# Fitting a minibinder to a bacterial Uma2 family endonuclease

A binder for this site on a bacterial Uma2 family endonuclease faces a mixed surface. Aromatic and aliphatic side chains, which favor burial, lie close to charged ones, which need water or a polar partner. A 90-residue minibinder has to accommodate both. Every structure and binding outcome here is computed, and none is measured.

Target sequence: MPHPEAPLPQHRLSADDYHKMGEAGIFDHADRVELIEGRLIDMAPIGSDHAGQLNAVLNRAFARLALVSPQNPIRLSEHSEPQPDFAILRLRADFYRTSHPQPSDVLLVIEVADTSIRHDREVKIPLYARHGIPEVWLLDLHNTRWRGAVSCRQ

Starting binder: GHGAIDLSFPVTQPPGATEIPFEGNEKIAAPRRLARWLAERGFSNDDILEVIANVTAAMIQLDPIESARLRVRIEDGRLRIRVEAELAPR

This is the structural model for those sequences.
């Protein structure tokens, strides 16, 4: 009778560890790395043409209403700090310089779908929902389709 | 209370109209339905993004929404969208 083999326990990195790694220069400047439930996940870069276009459109649409935060980490918990392609944040006079955004500061998260659409749909959206992010968009630029998901909890 | 925001965009697509009702707890469905309607009429992804971002911003500006509708029409070379809402108590 075969016995199921128990997985080896894996160390969970904290958000503080993740920030120390970034401050120490461990992550390549061109690479995006996010922390998901204690694990470092490499992210594909958004294409430069689409990034500039999206940033311009979002800043125009949300002018004076909200702050557009491109490619910045959002701490959701001690062990999760994803780096969404864009976050739309409540306006704050310090522009979040004195304290990082919390989930309650976030109006909308935007993830641009690429080869990671399954990870985004199956891992990141439930993660955002559990932590009270009110609305998440998945933009599928390759298939000319728009998708959306929402957290109902705040 | 009652609130409305009018949006307008220059377009080359043929005339058309739709109406998208939604409840305040279903706000994500309205931009998704609008994006689909626009895609079916040949709008580019860039144009759809701009329209959807502005509609979402309008919905946030009107919050808290109890119920609402998007009144959408293409006429005279413009896409016009009226976001009409019954506002929940603050």

Substitutions are always in the binder, and the residues they touch belong to the target. Each mutant is built from and compared with the reference, the best design so far, beginning with the starting binder.

1. Q: What happens with p.Gly16Asp, p.Asn45Pro and p.Asn54Glu? Gly16, on a strand, has no stable target contact. On helix 2, Asn45 rests against target Thr144 and Asn54 against Ala61.

A: The mutant is expected to be a weaker binder and is dropped. Pro45 and Glu54 keep the same partners, Asp16 finds none, and binder Ile28 and Ala57 gain contacts, so the contacts do not explain the decline.

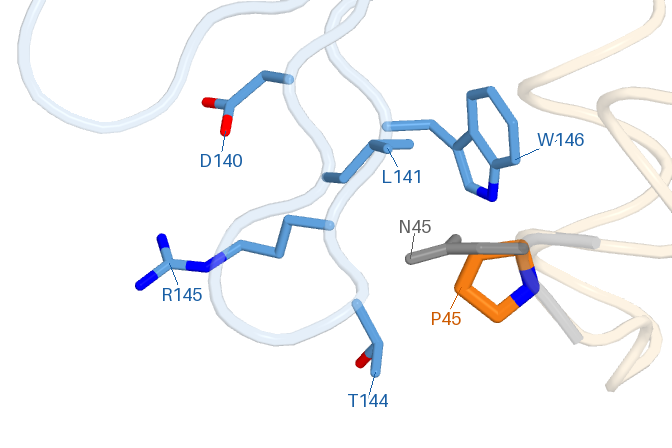
Binder p.Asn45Pro near target Thr144, Arg145 and Trp146, with the old side chain gray, the new one orange and target residues blue. These views use one predicted model apiece and draw its polar contacts as dashes; the description keeps to bonds found in a majority of the models.

2. Q: How do p.Gln13Pro and p.Asn54Ser fare? Gln13 lies in a loop with no lasting target contact, while Asn54 meets target Ala61.

A: The pair is predicted to be neutral, and the reference stays. Pro13 remains unengaged, Ser54 only grazes Ala61, and binder Asp46 stops packing against target Gln53. The lost packing seems to contribute little.

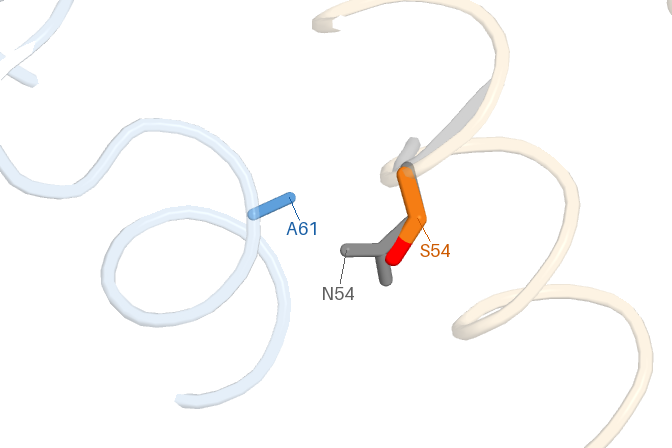
Binder p.Asn54Ser beside target Ala61.

3. Q: What follows from p.Ile28Leu and p.Leu49Lys? Ile28, on helix 1, lies against target Glu135, Gly148, Ala149 and Val150. Leu49, on helix 2, touches Leu54.

A: A much weaker binder is expected, and neither substitution is kept. The model cannot place the mutant reliably. Burying a lysine's charge against hydrophobic residues is a plausible cause, though the altered branching at position 28 may contribute.

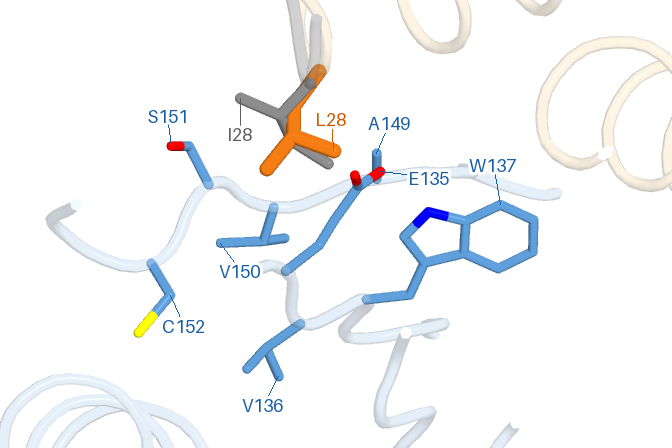
Binder p.Ile28Leu near target Glu135, Ala149 and Val150.

4. Q: What about p.Leu49Val, p.Ile52Gln and p.Ala53Val, all on helix 2? Leu49 contacts target Leu54, Ile52 meets Trp137 and Trp146, and Ala53 brushes Val57, Leu58, Ala61, Phe62 and Trp137.

A: The predicted effect is neutral, leaving the reference in place. Val49 switches to Trp146, Gln52 retains only Trp146, and Val53 presses against target Val57, Leu58, Phe62 and Trp137. Fuller packing at position 53 may offset losses nearby.

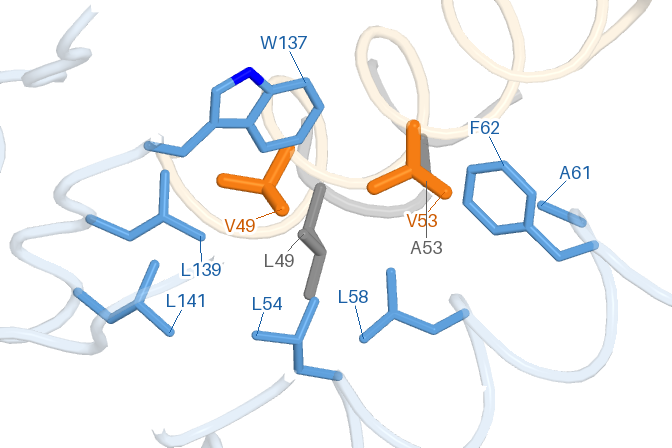
Binder p.Ala53Val and p.Leu49Val near target Leu54, Leu58, Phe62 and Trp137.

5. Q: What do p.Asn45Leu and p.Glu50Ile do? Asn45 touches target Thr144. Glu50, on helix 2, lies against target Val57 and forms a salt bridge with Arg60.

A: They are predicted to be strongly deleterious and are set aside. No dependable binding arrangement emerges. Isoleucine cannot pair with the arginine's charge, a likely cost, although Leu45 is not tested separately.

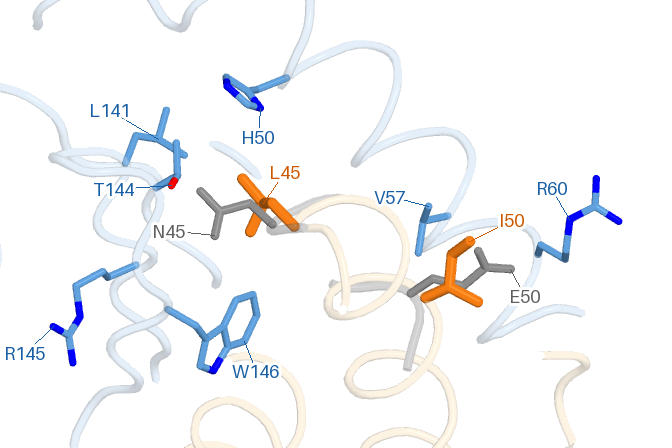
Binder p.Asn45Leu and p.Glu50Ile near target Val57, Arg60 and Thr144.

6. Q: How does the binder respond to p.Ile28Leu, p.Ala35Glu and p.Ala57Trp? Ile28 meets target Glu135 and Gly148 through Val150. Ala35, on helix 1, faces Trp146, and Ala57, on helix 2, faces Phe62.

A: This mutant is expected to bind far more weakly and is discarded. Its position on the target is uncertain. Both alanines sit against aromatic rings, where a charged glutamate or bulky tryptophan may fit poorly.

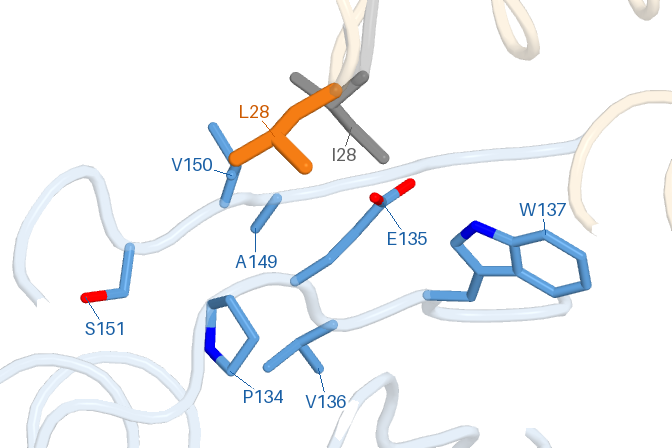
Binder p.Ile28Leu, overlaid on the reference, near target Glu135, Ala149 and Val150.

7. Q: And p.Ile28Leu with p.Glu50Leu and p.Ile60Gly? Ile28 contacts target Glu135 and Gly148 through Val150, Glu50 engages Val57 and Arg60, and Ile60, on helix 2, meets Phe62 and Leu107.

A: The prediction is strongly deleterious, so the reference holds. No trustworthy complex results. Leu50 cannot form a salt bridge, while glycine removes hydrophobic bulk and tends to destabilize helices. Leu28 recurs in poorly performing mutants, but always alongside other plausible culprits.

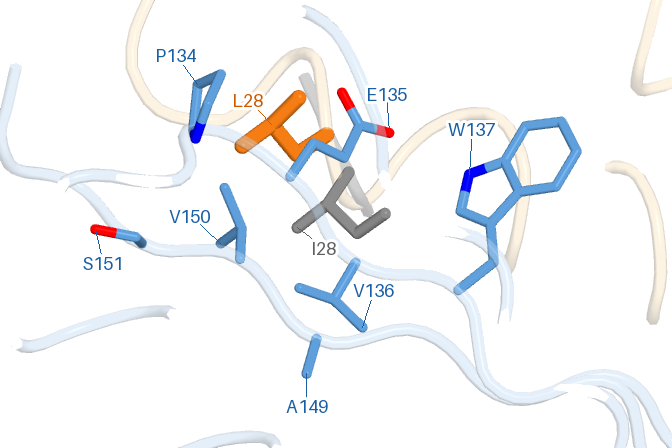
Binder p.Ile28Leu, superposed on the reference, near target Glu135, Trp137 and Val150.

8. Q: What comes of p.Ile52Met, p.Ala57Ile and p.Ile60Ala? Ile52 touches target Trp137 and Trp146, Ala57 touches Phe62, and Ile60 touches Phe62 and Leu107.

A: The result is expected to be a much weaker binder and is not retained. The model finds no convincing placement. All these side chains remain nonpolar, suggesting a problem of shape, perhaps crowding at position 57 and a gap at 60.

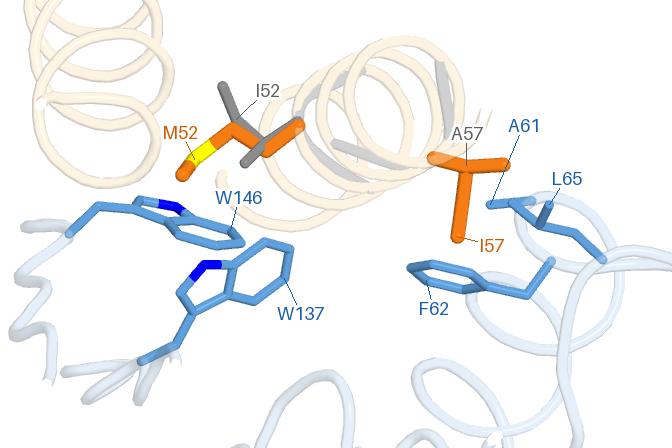
Binder p.Ala57Ile and p.Ile52Met, overlaid on the reference, near target Phe62, Trp137 and Trp146.

9. Q: Where do p.Ile28His, p.Asn45Asp and p.Asn54Ser lead? Ile28 lies against target Glu135 and Gly148 through Val150, Asn45 against Thr144, and Asn54 against Ala61.

A: The mutant is expected to be a stronger binder and becomes the reference, with all three substitutions. His28 meets target Ser151, Asp45 skims Thr144 and Arg145, and Ser54 grazes Ala61. Ser54 appeared in a neutral pair earlier, which points tentatively to the other two. Histidine may suit the polar loop, and aspartate the nearby arginine.

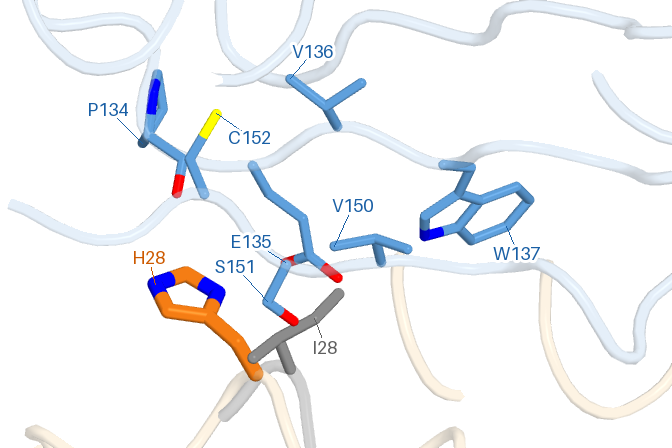
Binder p.Ile28His near target Glu135, Val150 and Ser151.

10. Q: What is the effect of p.Pro31Arg and p.Gln61Glu? Pro31, on helix 1, makes only slight contact with target Trp146. Gln61, on helix 2, rests against Leu65.

A: Together they are predicted to be beneficial, and both enter the reference. Arg31 forms a salt bridge with target Glu135, and Glu61 with Arg64. Binder His28 gains target Ala149 and Thr56 gains Phe62, while Leu49 and Ile60 lose some packing. Charge complementarity probably helps, though the substitutions' shares cannot be separated.

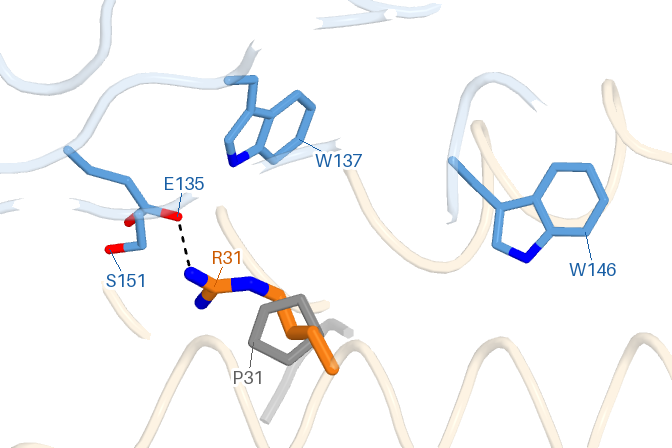
Binder p.Pro31Arg near target Glu135, Trp137 and Trp146.

11. Q: What happens with p.Arg31Gln, p.Glu50Ser and p.Glu61Lys? The original residues pair with target Glu135, Arg60 and Arg64, respectively.

A: Far weaker binding is expected, and the mutant is dropped. It cannot be positioned with confidence. Gln31 and Ser50 lack the charge for salt bridges, and Lys61 would likely repel target Arg64.

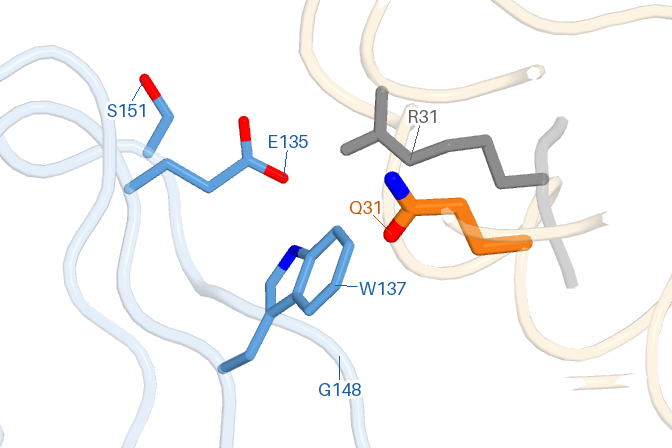
Binder p.Arg31Gln near target Glu135 and Trp137.

12. Q: How do p.Ile48Met, p.Ala53Gly and p.Ala57Arg perform? Ile48, on helix 2, has no persistent target contact. Ala53 lightly touches target Val57, Ala61, Phe62 and Trp137, and Ala57 meets Phe62.

A: The combination is predicted to be highly deleterious and goes no further. Met48 stays unengaged and Gly53 makes only glancing contacts. Arg57 hydrogen-bonds to the backbone of target Ala61 and lies against Phe62 and Leu65, but binder Glu61 loses its bridge to Arg64. The added positive charge may disturb that pair, and glycine may loosen the helix.

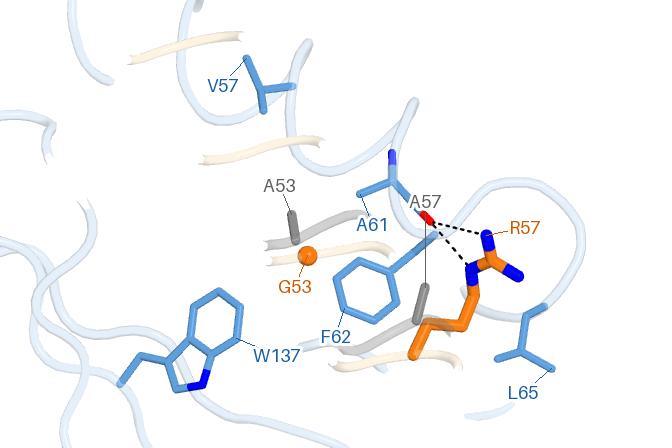
Binder p.Ala57Arg and p.Ala53Gly near target Ala61, Phe62 and Leu65.

13. Q: What about p.Arg31Met, p.Glu50Tyr and p.Ala57Pro? Arg31 pairs with target Glu135, Glu50 pairs with Arg60, and Ala57 touches Phe62.

A: A much weaker binder is expected, so nothing carries forward. The binder shifts, with Met31 against target Trp137, Tyr50 against Val57, and Pro57 against Ala61, Phe62 and Leu65. The salt bridges vanish, including that of binder Glu61, and Ile52 leaves target Trp137. Proline may also distort helix 2.

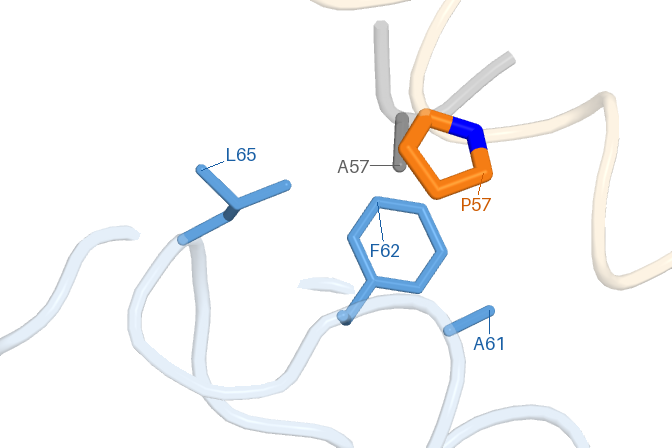
Binder p.Ala57Pro near target Ala61, Phe62 and Leu65.

14. Q: What follows from p.Ile48Glu, p.Glu50Ile and p.Ala53Leu? Ile48 has no regular partner, Glu50 bridges to target Arg60, and Ala53 brushes Val57, Ala61, Phe62 and Trp137.

A: The set is predicted to be strongly deleterious, and the reference stands. Glu48 forms a salt bridge with target Arg145, Ile50 meets Val57, and Leu53 contacts Val57, Leu58 and Trp137. Besides the Arg60 pairing, binder Asp46 loses its hydrogen bond to target Gln53, and Thr56 leaves Phe62. The new contacts apparently cannot compensate.

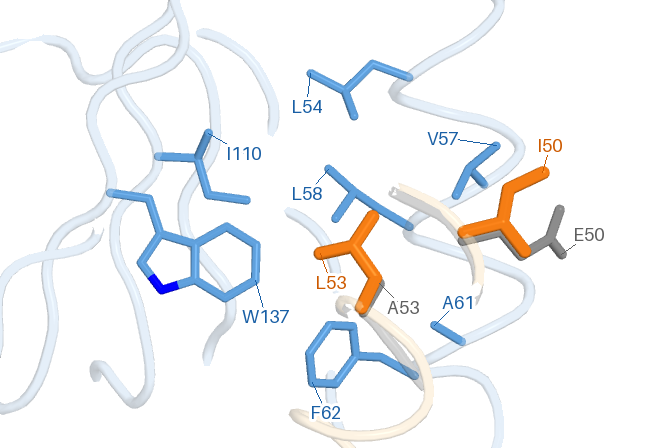
Binder p.Ala53Leu and p.Glu50Ile near target Val57, Leu58 and Trp137.

15. Q: What do p.Asp45Asn, p.Ser54Val and p.Thr56Asn do? Asp45 grazes target Thr144 and Ser54 grazes Ala61, while Thr56, on helix 2, sits against Phe62 and Trp137.

A: The mutant is expected to be a far weaker binder and is left behind. Its modelled placement is unreliable. Asparagine lacks threonine's methyl group and may suit the aromatic rings poorly, though the other substitutions could contribute.

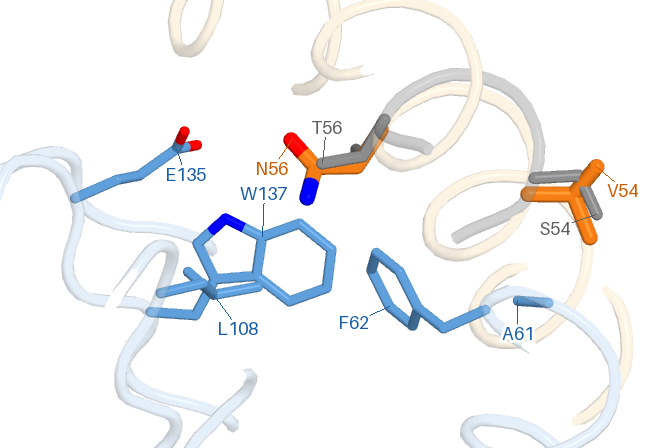
Binder p.Thr56Asn and p.Ser54Val near target Ala61, Phe62 and Trp137.

16. Q: How do p.Leu49Trp, p.Ala53Val and p.Thr56Ile fare? Leu49 now only skims target Leu54, Val57, Trp137, Leu139 and Trp146. Ala53 brushes Val57, Ala61, Phe62 and Trp137, and Thr56 meets Phe62 and Trp137.

A: Their predicted effect is highly deleterious, and none is kept. Yet Trp49 contacts target Leu54, Ile110, Trp137 and Trp146, Val53 meets Val57 and Leu58, and Ile56 adds Leu108. These gains do not explain the outcome. Val53 was tolerated beside smaller Val49, so the combined bulk may be excessive.

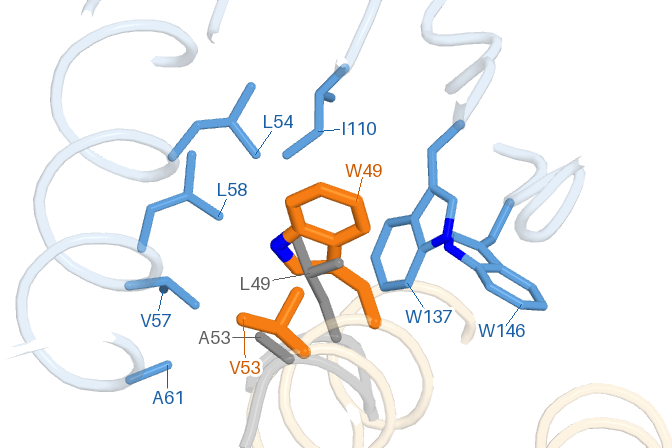
Binder p.Leu49Trp and p.Ala53Val near target Leu54, Val57, Trp137 and Trp146.

17. Q: What comes of p.Glu50Val and p.Glu61Ile? These glutamates pair with target Arg60 and Arg64, respectively.

A: Much weaker binding is expected, and the reference is unchanged. Val50 settles against target Val57 and Ile61 against Leu65, while binder Thr56 loses target Phe62. Nonpolar contact seems a poor replacement for charge pairing here.

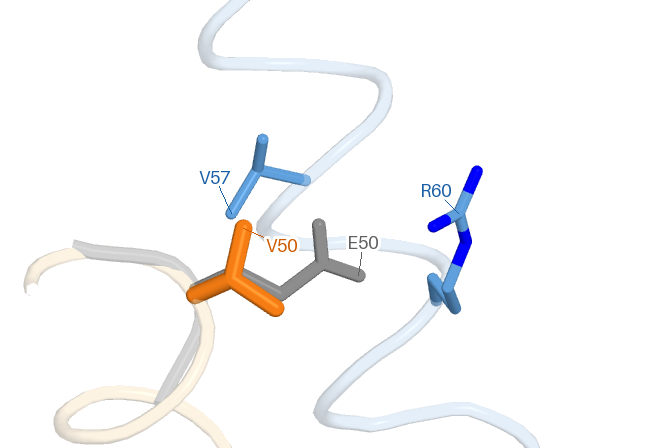
Binder p.Glu50Val near target Val57 and Arg60.

The best design is mutant 10, carrying p.Ile28His, p.Pro31Arg, p.Asn45Asp, p.Asn54Ser and p.Gln61Glu. It is expected to be a much stronger binder than the starting design, and its interface is modelled with confidence.

Final binder: GHGAIDLSFPVTQPPGATEIPFEGNEKHAARRRLARWLAERGFSDDDILEVIASVTAAMIELDPIESARLRVRIEDGRLRIRVEAELAPR

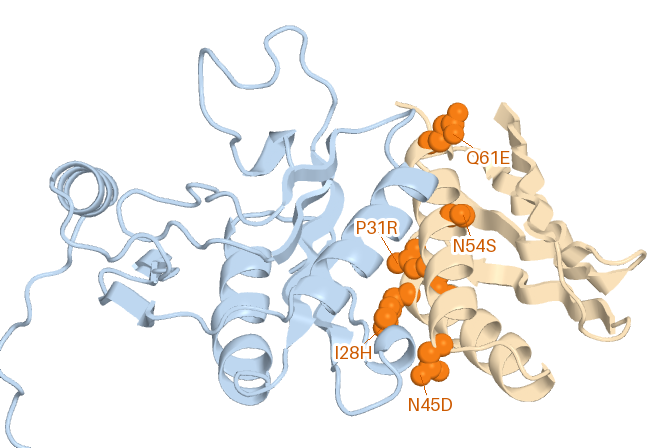
The final complex, with the target pale blue, the binder pale orange and side chains that differ from the start as orange spheres.

So what does this target want? The predictions favor modest hydrophobic packing flanked by complementary charges. On binder helix 2, Ile52 meets target Trp137, Thr56 meets Phe62 and Trp137, Ala57 meets Phe62, and Ile60 meets Leu65 and Leu107. Acidic Glu50 and Glu61 pair with target Arg60 and Arg64, and Asp46 hydrogen-bonds to Gln53. On helix 1, basic Arg31 pairs with target Glu135, small Ala35 rests against Trp146, and His28 lies along Ala149 through Ser151, hydrogen-bonding to the Ala149 backbone.

The predictions disfavor removing those binder charges, especially Glu50, as well as replacing Ala57 with larger residues or proline, shrinking Ile60, putting lysine at position 49, or enlarging positions 49, 53 and 56 together. Because the substitutions come in groups, these preferences are inferences about individual positions. Across them, the computed results favor matching shape and charge over simply adding contact.